Nanobody design against a Salinibacillus DUF4363 family protein

The target is a DUF4363 family protein from Salinibacillus, possibly a single domain of it.

Target sequence: MGKPFIPIILILSILTGCSAMEETKDKFNENLDQVEMSSKVSDWQQAKKQIKKIKKQYDKHLWKMQLLGEDKMYNNIELSIDQLKAAVKSQNKSEITKQIETIKYYLSVVFG

Starting nanobody, numbered sequentially along the chain: EVQLVESGGGLVQAGGSLRLSCVASGIISSNNVMAWYRQPPGNERDWVATIEADRKVYADSVKGRFTVSRDNAKNTLYLQMNSLEPEDTATYYCWDNNYKIWGQGTLVTVSS

Predicted starting complex, target first:
Amino acid sequence: MGKPFIPIILILSILTGCSAMEETKDKFNENLDQVEMSSKVSDWQQAKKQIKKIKKQYDKHLWKMQLLGEDKMYNNIELSIDQLKAAVKSQNKSEITKQIETIKYYLSVVFG
Amino acid sequence: EVQLVESGGGLVQAGGSLRLSCVASGIISSNNVMAWYRQPPGNERDWVATIEADRKVYADSVKGRFTVSRDNAKNTLYLQMNSLEPEDTATYYCWDNNYKIWGQGTLVTVSS
């Protein structure tokens, strides 16, 4: 029960946390790419389903974003998802691309 | 504790106008990102407009007809709605994106 035990446990906890956060970011980016792909082929029913999945994913992982980021940055992610939803409802492909790029930027700031 | 209270909803004929107000119970910074949402009967809540300082953005469905504004002296957010259509029928909600708080909503009914 010496010092080497404590540093090893701490290091493993840090590595596990970093891996989970990177996986969370990657899954967000994958789901955003799916929305863009569905929108490019005008599969609007699929795009709407994928937006619901992204909102659910955001709600599930909000506590990680609150831990890592400033309030303004993760708040911007939520609002941008709602704006993406509006763009999908309007079938506005250029606005969809713009909002996806915006969300990916905020995710890169929050998750690093 | 900050609370948001919407008012100004009602029944209006198509082509008419309404002005919604959202009064905050505490002082809200002019830098807070604030938004209007609406929930049509039996449907999801949808983003309508956002104001951040002097920057204003609108959903395509309301662009050119709705104007969001803020009176910092009165701690009040406004939504001016012109050329109303039956599709604008919804409960309208005020949202402070920085505090993550909703108002209670105000019902707007647009008759044909």
């Amino acid at each position: 029960m010496g010092k080497p035990f404590i540093p090893i446990i701490l290091i493993l906890s840090i590595l596990t946390g970093c891996s989970a956060m990177e996986e969370t970011k990657d899954k967000f980016n994958e789901n955003l790419d799916q929305v863009e792909m569905s929108s490019k082929v005008s599969d609007w029913q699929q795009a709407k389903k994928q937006i619901k999945k992204i909102k659910k994913q955001y709600d599930k992982h909000l506590w990680k974003m609150q831990l890592l980021g400033e309030d303004k940055m993760y708040n911007n992610i939520e609002l941008s998802i709602d704006q993406l939803k509006a763009a999908v409802k309007s079938q506005n492909k250029s606005e969809i691309t713009k909002q996806i790029e915006t969300i990916k930027y905020y995710l890169s700031v929050v998750f690093g | 504790e900050v609370q948001l209270v919407e008012s100004g909803g009602g029944l209006v004929q198509a082509g008419g106008s309404l002005r919604l107000s959202c009064v905050a119970s505490g002082i809200i910074s002019s830098n807070n990102v604030m938004a209007w949402y609406r929930q049509p009967p039996g449907n999801e809540r949808d983003w309508v407009a956002t104001i951040e300082a002097d920057r204003k953005v609108y959903a395509d469905s309301v662009k050119g007809r709705f104007t969001v504004s803020r009176d910092n002296a009165k701690n009040t957010l406004y939504l001016q709605m012109n050329s109303l259509e039956p599709e604008d029928t919804a409960t309208y909600y005020c949202w402070d994106n920085n505090y993550k708080i909703w108002g209670q909503g105000t019902l707007v009914t647009v008759s044909s």

Nothing here has been measured: all structures and effects on binding are computed predictions.

Round 1 makes two mutations in the nanobody's CDR3, Asn97 to Asp and Lys100 to Gly. Asn97 hydrogen-bonds to target Asn75 and rests against Leu79, while Lys100 lies along Asn75 and forms a salt bridge with target Glu78. The modelled interaction gets much weaker. The variant cannot be placed reliably, but removing a positive charge and adding a negative one near an acidic patch is a plausible cause.

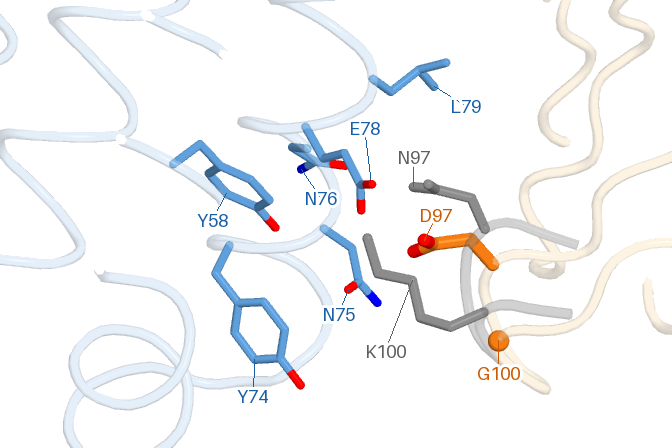
Asn97 to Asp and Lys100 to Gly, overlaid on the parent's pose near target Asn75, Glu78 and Leu79, with old side chains gray, new ones orange and target residues blue. Dashes in these pictures mark polar contacts in a single prediction; the description keeps to bonds found in a majority of the models.

Round 2 changes Ser29 to Phe and Val33 to Ile, both in CDR1. Ser29 has no lasting contact with the target, and Val33 only grazes target Leu79. The pair strengthens the modelled interaction, and the variant becomes the parent sequence. Phe29 still makes no consistent contact, and Ile33 brushes target Asn76 as well as Leu79. So small a difference does not explain the gain.

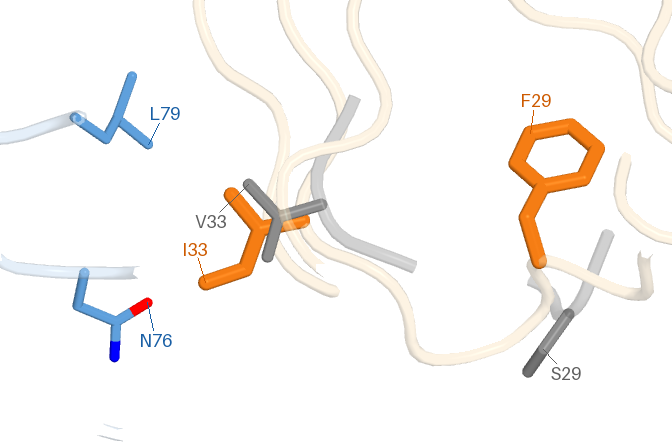
Val33 to Ile and Ser29 to Phe, with target Asn76 and Leu79.

In round 3, Ala35 to Tyr in CDR1 accompanies Arg55 to Lys in CDR2. Ala35 lightly touches target Leu79, and Arg55 sits near the like charge of target Lys98. The result is a far weaker modelled interaction, with no dependable pose. A tyrosine ring may not fit where a methyl group did, though Lys55 could also contribute.

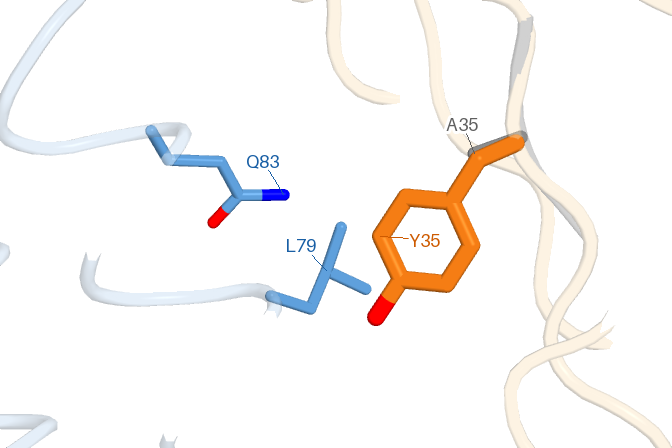
Ala35 to Tyr, overlaid on the parent's pose, with target Leu79 and Gln83.

Round 4 pairs Val57 to Leu in CDR2 with Lys100 to His. Val57 skims target Gln83, while Lys100 hydrogen-bonds to the backbone of target Asn75, lies against that residue and pairs with Glu78. The modelled interaction weakens sharply. Leu57 skims Gln83 as before, and His100 hydrogen-bonds to Asn75 and Glu78 without a salt bridge. Histidine is shorter and mostly neutral, so the lost charge pair is the likelier cause.

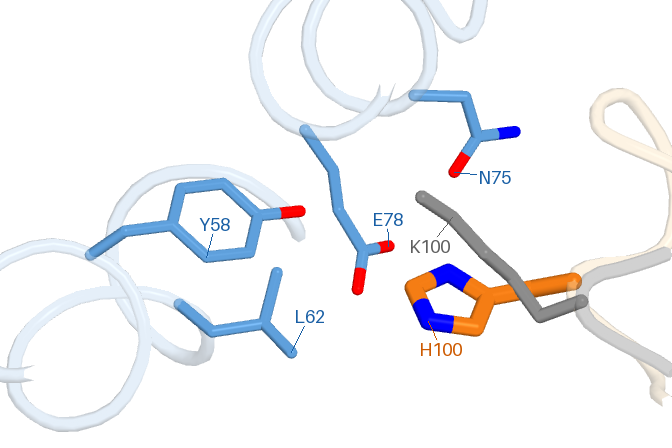
Lys100 to His, with target Tyr58, Leu62, Asn75 and Glu78.

Round 5 tries Ala35 to Gly with Thr50 to Lys in CDR2. Ala35 grazes target Leu79, and Thr50 hydrogen-bonds to target Gln83. Together they make the modelled interaction weaker. Gly35 loses its contact, whereas Lys50 keeps the hydrogen bond and also leans on Gln83, and nanobody Arg45 gains a backbone hydrogen bond to target Lys85. These contacts do not account for the decline, although glycine may loosen the local structure.

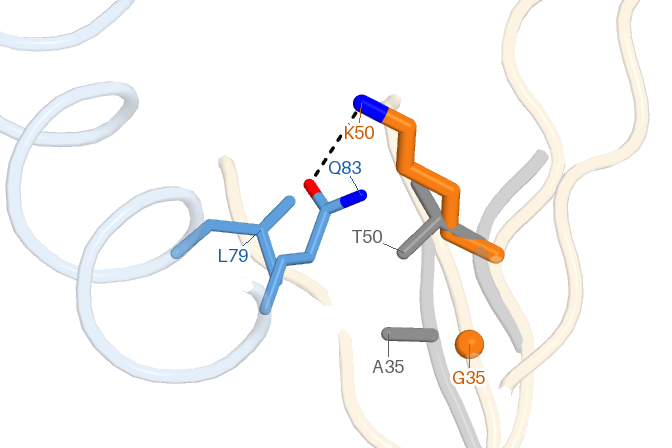
Thr50 to Lys and Ala35 to Gly, with target Leu79 and Gln83.

Round 6 is the single mutation Lys100 to Tyr, replacing the side chain that engages target Asn75 and Glu78. The modelled interaction becomes much weaker. The nanobody adopts a different pose, in which Tyr100 has no stable contact. A neutral ring cannot form the salt bridge, which suggests that the lysine helps anchor the original arrangement.

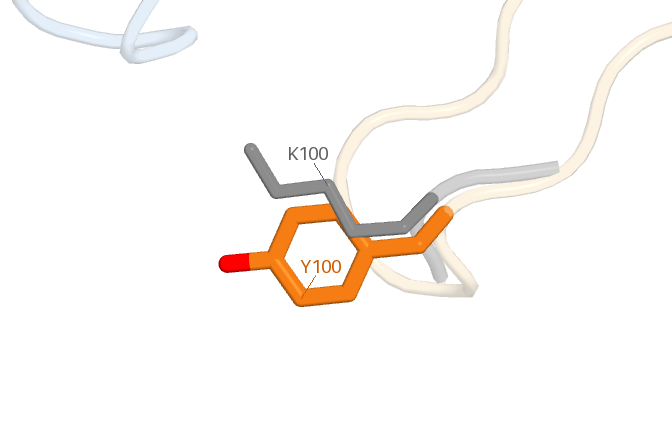
Lys100 to Tyr, with the parent overlaid on the variant's pose and no target residue near enough to draw.

Round 7 changes the same residue, Lys100 to Arg, again starting from its contacts with target Asn75 and Glu78. This gives a stronger modelled interaction and a new parent sequence. Arg100 keeps the salt bridge, still lies against and hydrogen-bonds to Asn75, and adds a hydrogen bond to target Tyr58. Its broad guanidinium group probably serves more partners at once than lysine's single amine can.

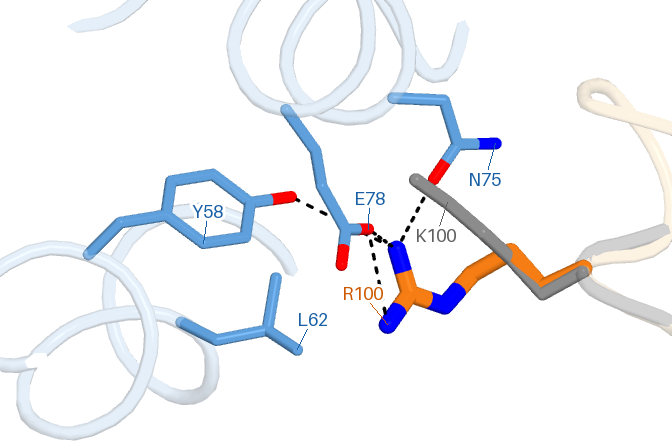
Lys100 to Arg, with target Tyr58, Leu62, Asn75 and Glu78.

Round 8 combines Ala35 to Ser with Ala59 to Pro in CDR2. The alanines make only glancing contact with target Leu79 and Ala86, respectively. The modelled interaction is far weaker. Both new residues keep those light contacts, but elsewhere nanobody Trp47 comes off target Asp82, Thr50 loses its hydrogen bond to target Gln83, and Asn97 loses one to target Asn76. Either proline's rigid backbone or serine's polarity could be shifting the binding face.

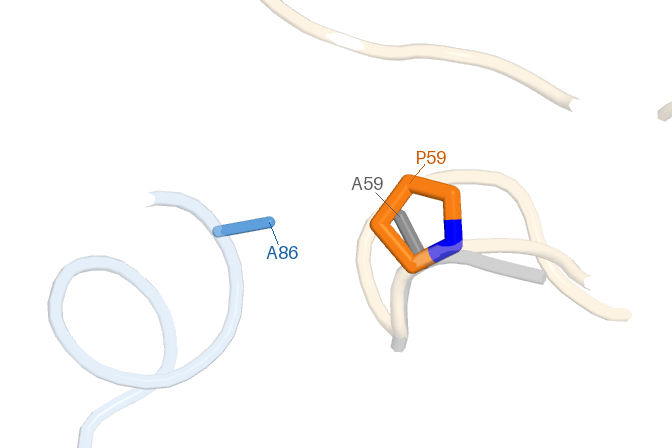
Ala59 to Pro, with target Ala86.

Round 9 introduces Trp95 to Arg and Asn98 to Asp in CDR3. Trp95 just reaches target Glu78, and Asn98 makes a backbone hydrogen bond to target Asn75. The modelled interaction gets stronger, and both mutations enter the parent sequence. Arg95 forms a salt bridge with Glu78, while Asp98 keeps the backbone bond and settles against target Lys72 in another salt bridge. Each new charge meets its opposite, so either could explain the gain.

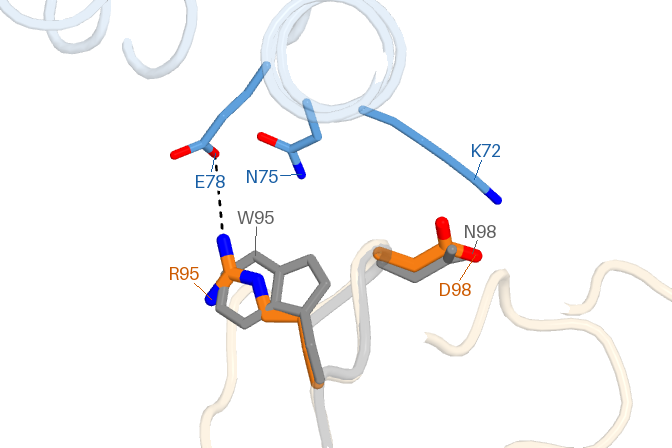
Asn98 to Asp and Trp95 to Arg, with target Lys72, Asn75 and Glu78.

Round 10 makes Asn97 to Ser and Arg100 to Gly. Asn97 has a backbone hydrogen bond to target Asn75 and rests on Leu79; Arg100 now contacts target Tyr58, Leu62, Asn75 and Glu78. A weaker modelled interaction follows. Gly100 merely brushes Asn75. Ser97 and Asp98 hydrogen-bond to target Asn76, and nanobody Tyr37 moves against target Leu79, but these additions apparently cannot replace what is lost.

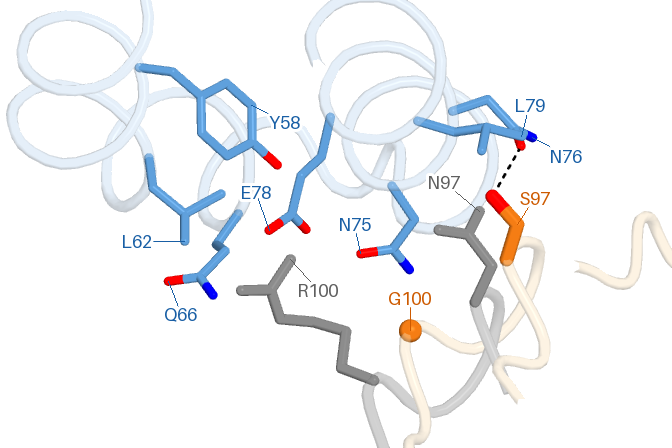
Arg100 to Gly and Asn97 to Ser, with target Tyr58, Leu62, Asn75, Asn76, Glu78 and Leu79.

Round 11 takes Asn97 to Thr and Arg100 to Tyr, replacing the residues that hold target Asn75, Leu79 and Glu78, among others. The modelled interaction weakens greatly. Thr97 only grazes Asn75, Tyr100 lies against it with no polar bond, and Asp98 loses its backbone hydrogen bond to it. The loop's polar attachment is largely gone, which probably explains the drop.

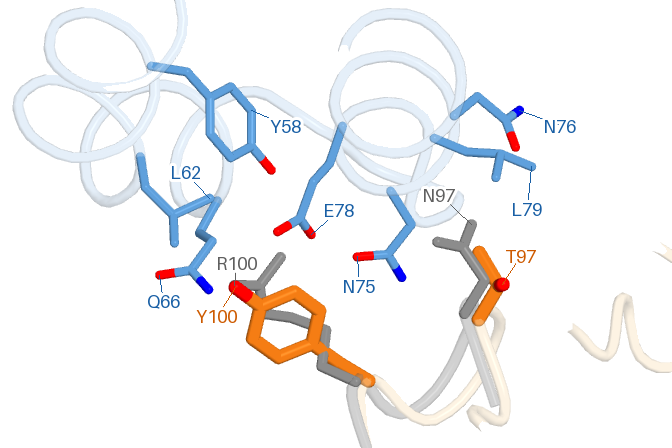
Arg100 to Tyr and Asn97 to Thr, with target Tyr58, Leu62, Asn75, Glu78 and Leu79.

Round 12 mutates Asn97 to Lys and Asp98 to Asn. Both old residues make backbone hydrogen bonds to target Asn75; Asn97 also touches target Leu79, and Asp98 pairs with target Lys72. The modelled interaction ends up much weaker. Lys97 keeps its predecessor's contacts and adds salt bridges to target Glu78 and Asp82, yet Asn98 retains only a faint touch on Asn75. Accommodating the long lysine may pull the loop out of position.

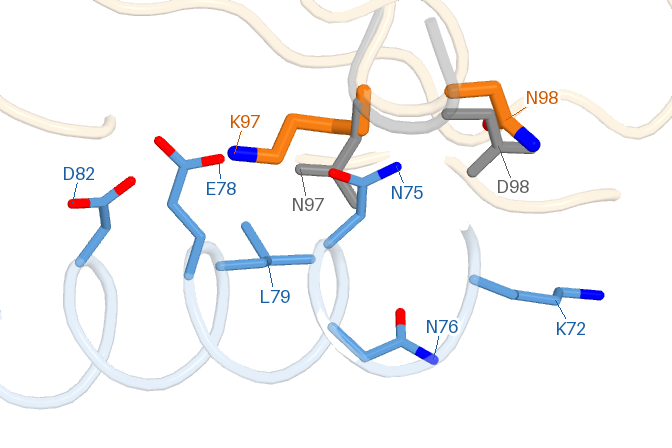
Asn97 to Lys and Asp98 to Asn, with target Lys72, Asn75, Glu78, Leu79 and Asp82.

Round 13 applies Arg95 to Trp and Arg100 to Glu, changing both arginines that pair with target Glu78. The modelled interaction gets far weaker. The pose changes, leaving Trp95 grazing target Val41 and Glu100 with no regular partner. Two attractions are removed and a likely repulsion is added, which probably makes the original site unfavorable.

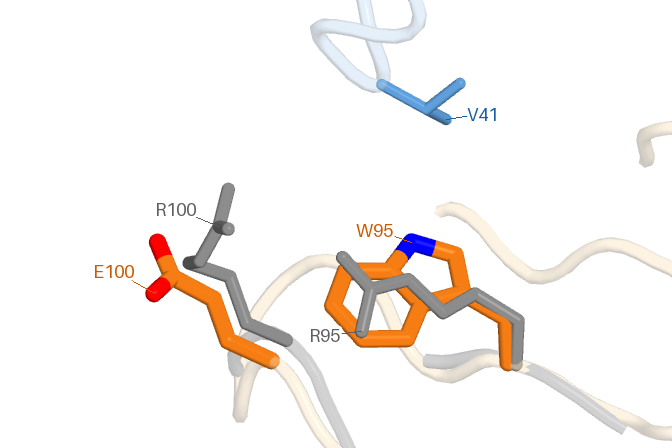
Arg100 to Glu and Arg95 to Trp, with the parent overlaid on the variant's pose near target Val41.

Round 14 tests Asp98 to Glu alone. Asp98 has a salt bridge to target Lys72 and a backbone hydrogen bond to target Asn75. The modelled interaction is essentially unchanged, and the parent sequence keeps Asp. Glu98 preserves only the backbone bond, suggesting that the Lys72 contact contributes little.

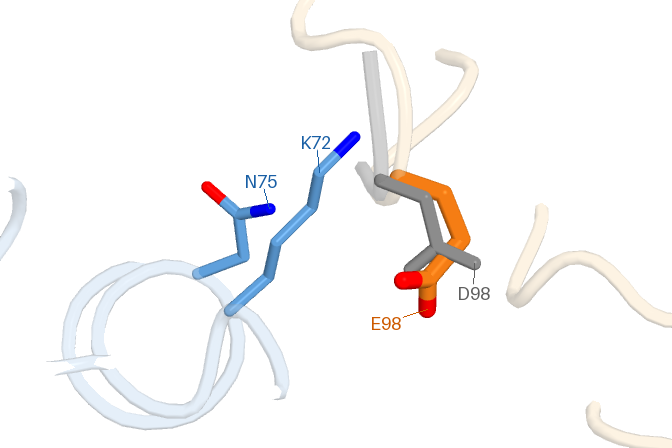
Asp98 to Glu, with target Lys72 and Asn75.

Round 15 makes Asp98 to Asn, removing the charge that faces target Lys72. The modelled interaction holds about steady, and Asp again stays. Asn98 keeps just the backbone bond to target Asn75. Since this reversal costs so little, Arg95 probably supplied the gain in round 9, and Lys97 probably caused the loss in round 12.

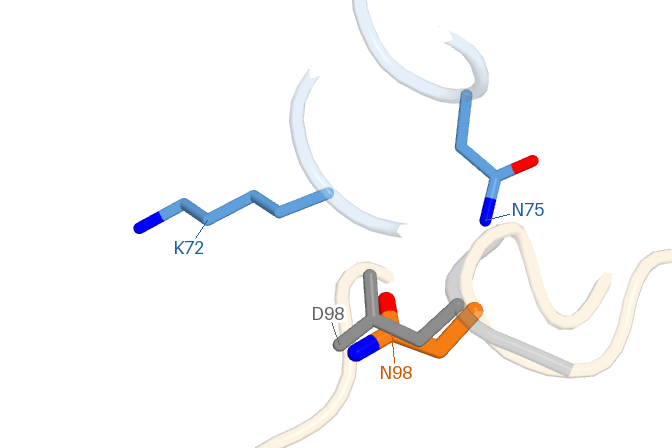
Asp98 to Asn, with target Lys72 and Asn75.

Round 16 changes Arg100 to Thr, replacing the side chain that spans target Tyr58, Leu62, Asn75 and Glu78. The modelled interaction gets weaker. Thr100 manages only a hydrogen bond to Asn75, and nanobody Asp98 loses its backbone bond there. Threonine seems to lack both the reach and the charge this site needs.

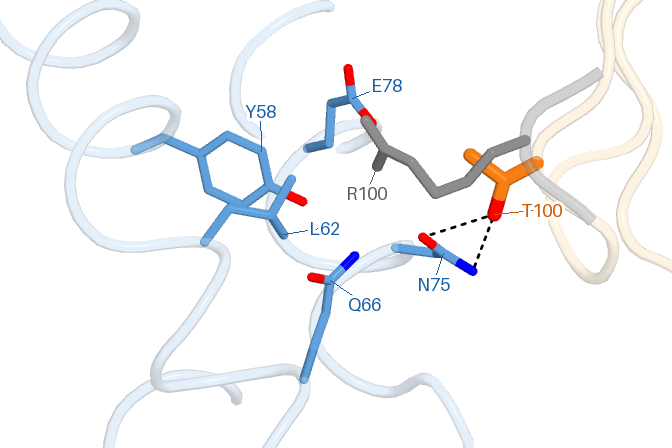
Arg100 to Thr, with target Tyr58, Leu62, Asn75 and Glu78.

The best design is the parent sequence from round 9, carrying Ser29 to Phe, Val33 to Ile, Trp95 to Arg, Asn98 to Asp and Lys100 to Arg. Its modelled interaction is much stronger than the starting nanobody's, and its interface is predicted with confidence.

Final sequence: EVQLVESGGGLVQAGGSLRLSCVASGIIFSNNIMAWYRQPPGNERDWVATIEADRKVYADSVKGRFTVSRDNAKNTLYLQMNSLEPEDTATYYCRDNDYRIWGQGTLVTVSS

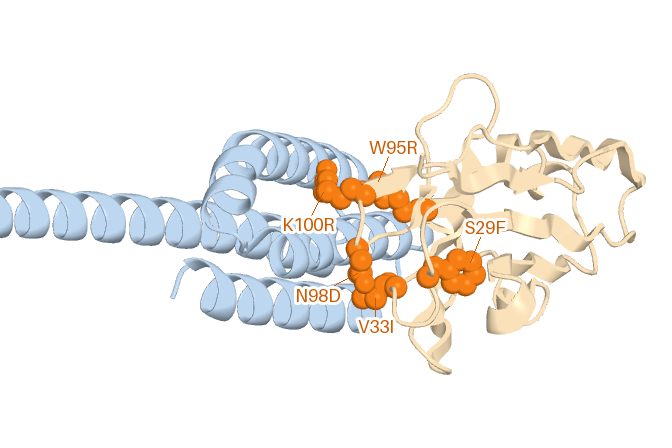
The final complex, with the target pale blue, the nanobody pale orange and side chains that differ from the start as orange spheres.

The predictions favor long, positive side chains facing target Glu78: arginine at nanobody positions 95 and 100, the latter also reaching target Tyr58, Leu62 and Asn75. They favor keeping Asn97 against target Asn75 and Leu79. Position 98 accepts Asp, Glu or Asn, apparently because its backbone bond to Asn75 matters more than its charge. Phe29 and Ile33 help as a pair, for unclear reasons.

The framework provides the other main contacts, though none was tested by mutation. Aromatic Tyr37 and Trp47 cover target Asp82, with Trp47 extending to Gln83 and Ala86. Acidic Glu44 and Asp46 pair with target Lys52, Lys85 and Lys89, the Arg45 backbone bonds to target Lys85, and Asp60 meets target Ser90 and Asn92.

The predictions argue against neutral or acidic residues at position 100, and against adding Lys97 merely to gain salt bridges. Every variant that replaces Ala35 or Asn97 also has a weaker modelled interaction, although each carries a second mutation, so both residues are best kept as a precaution.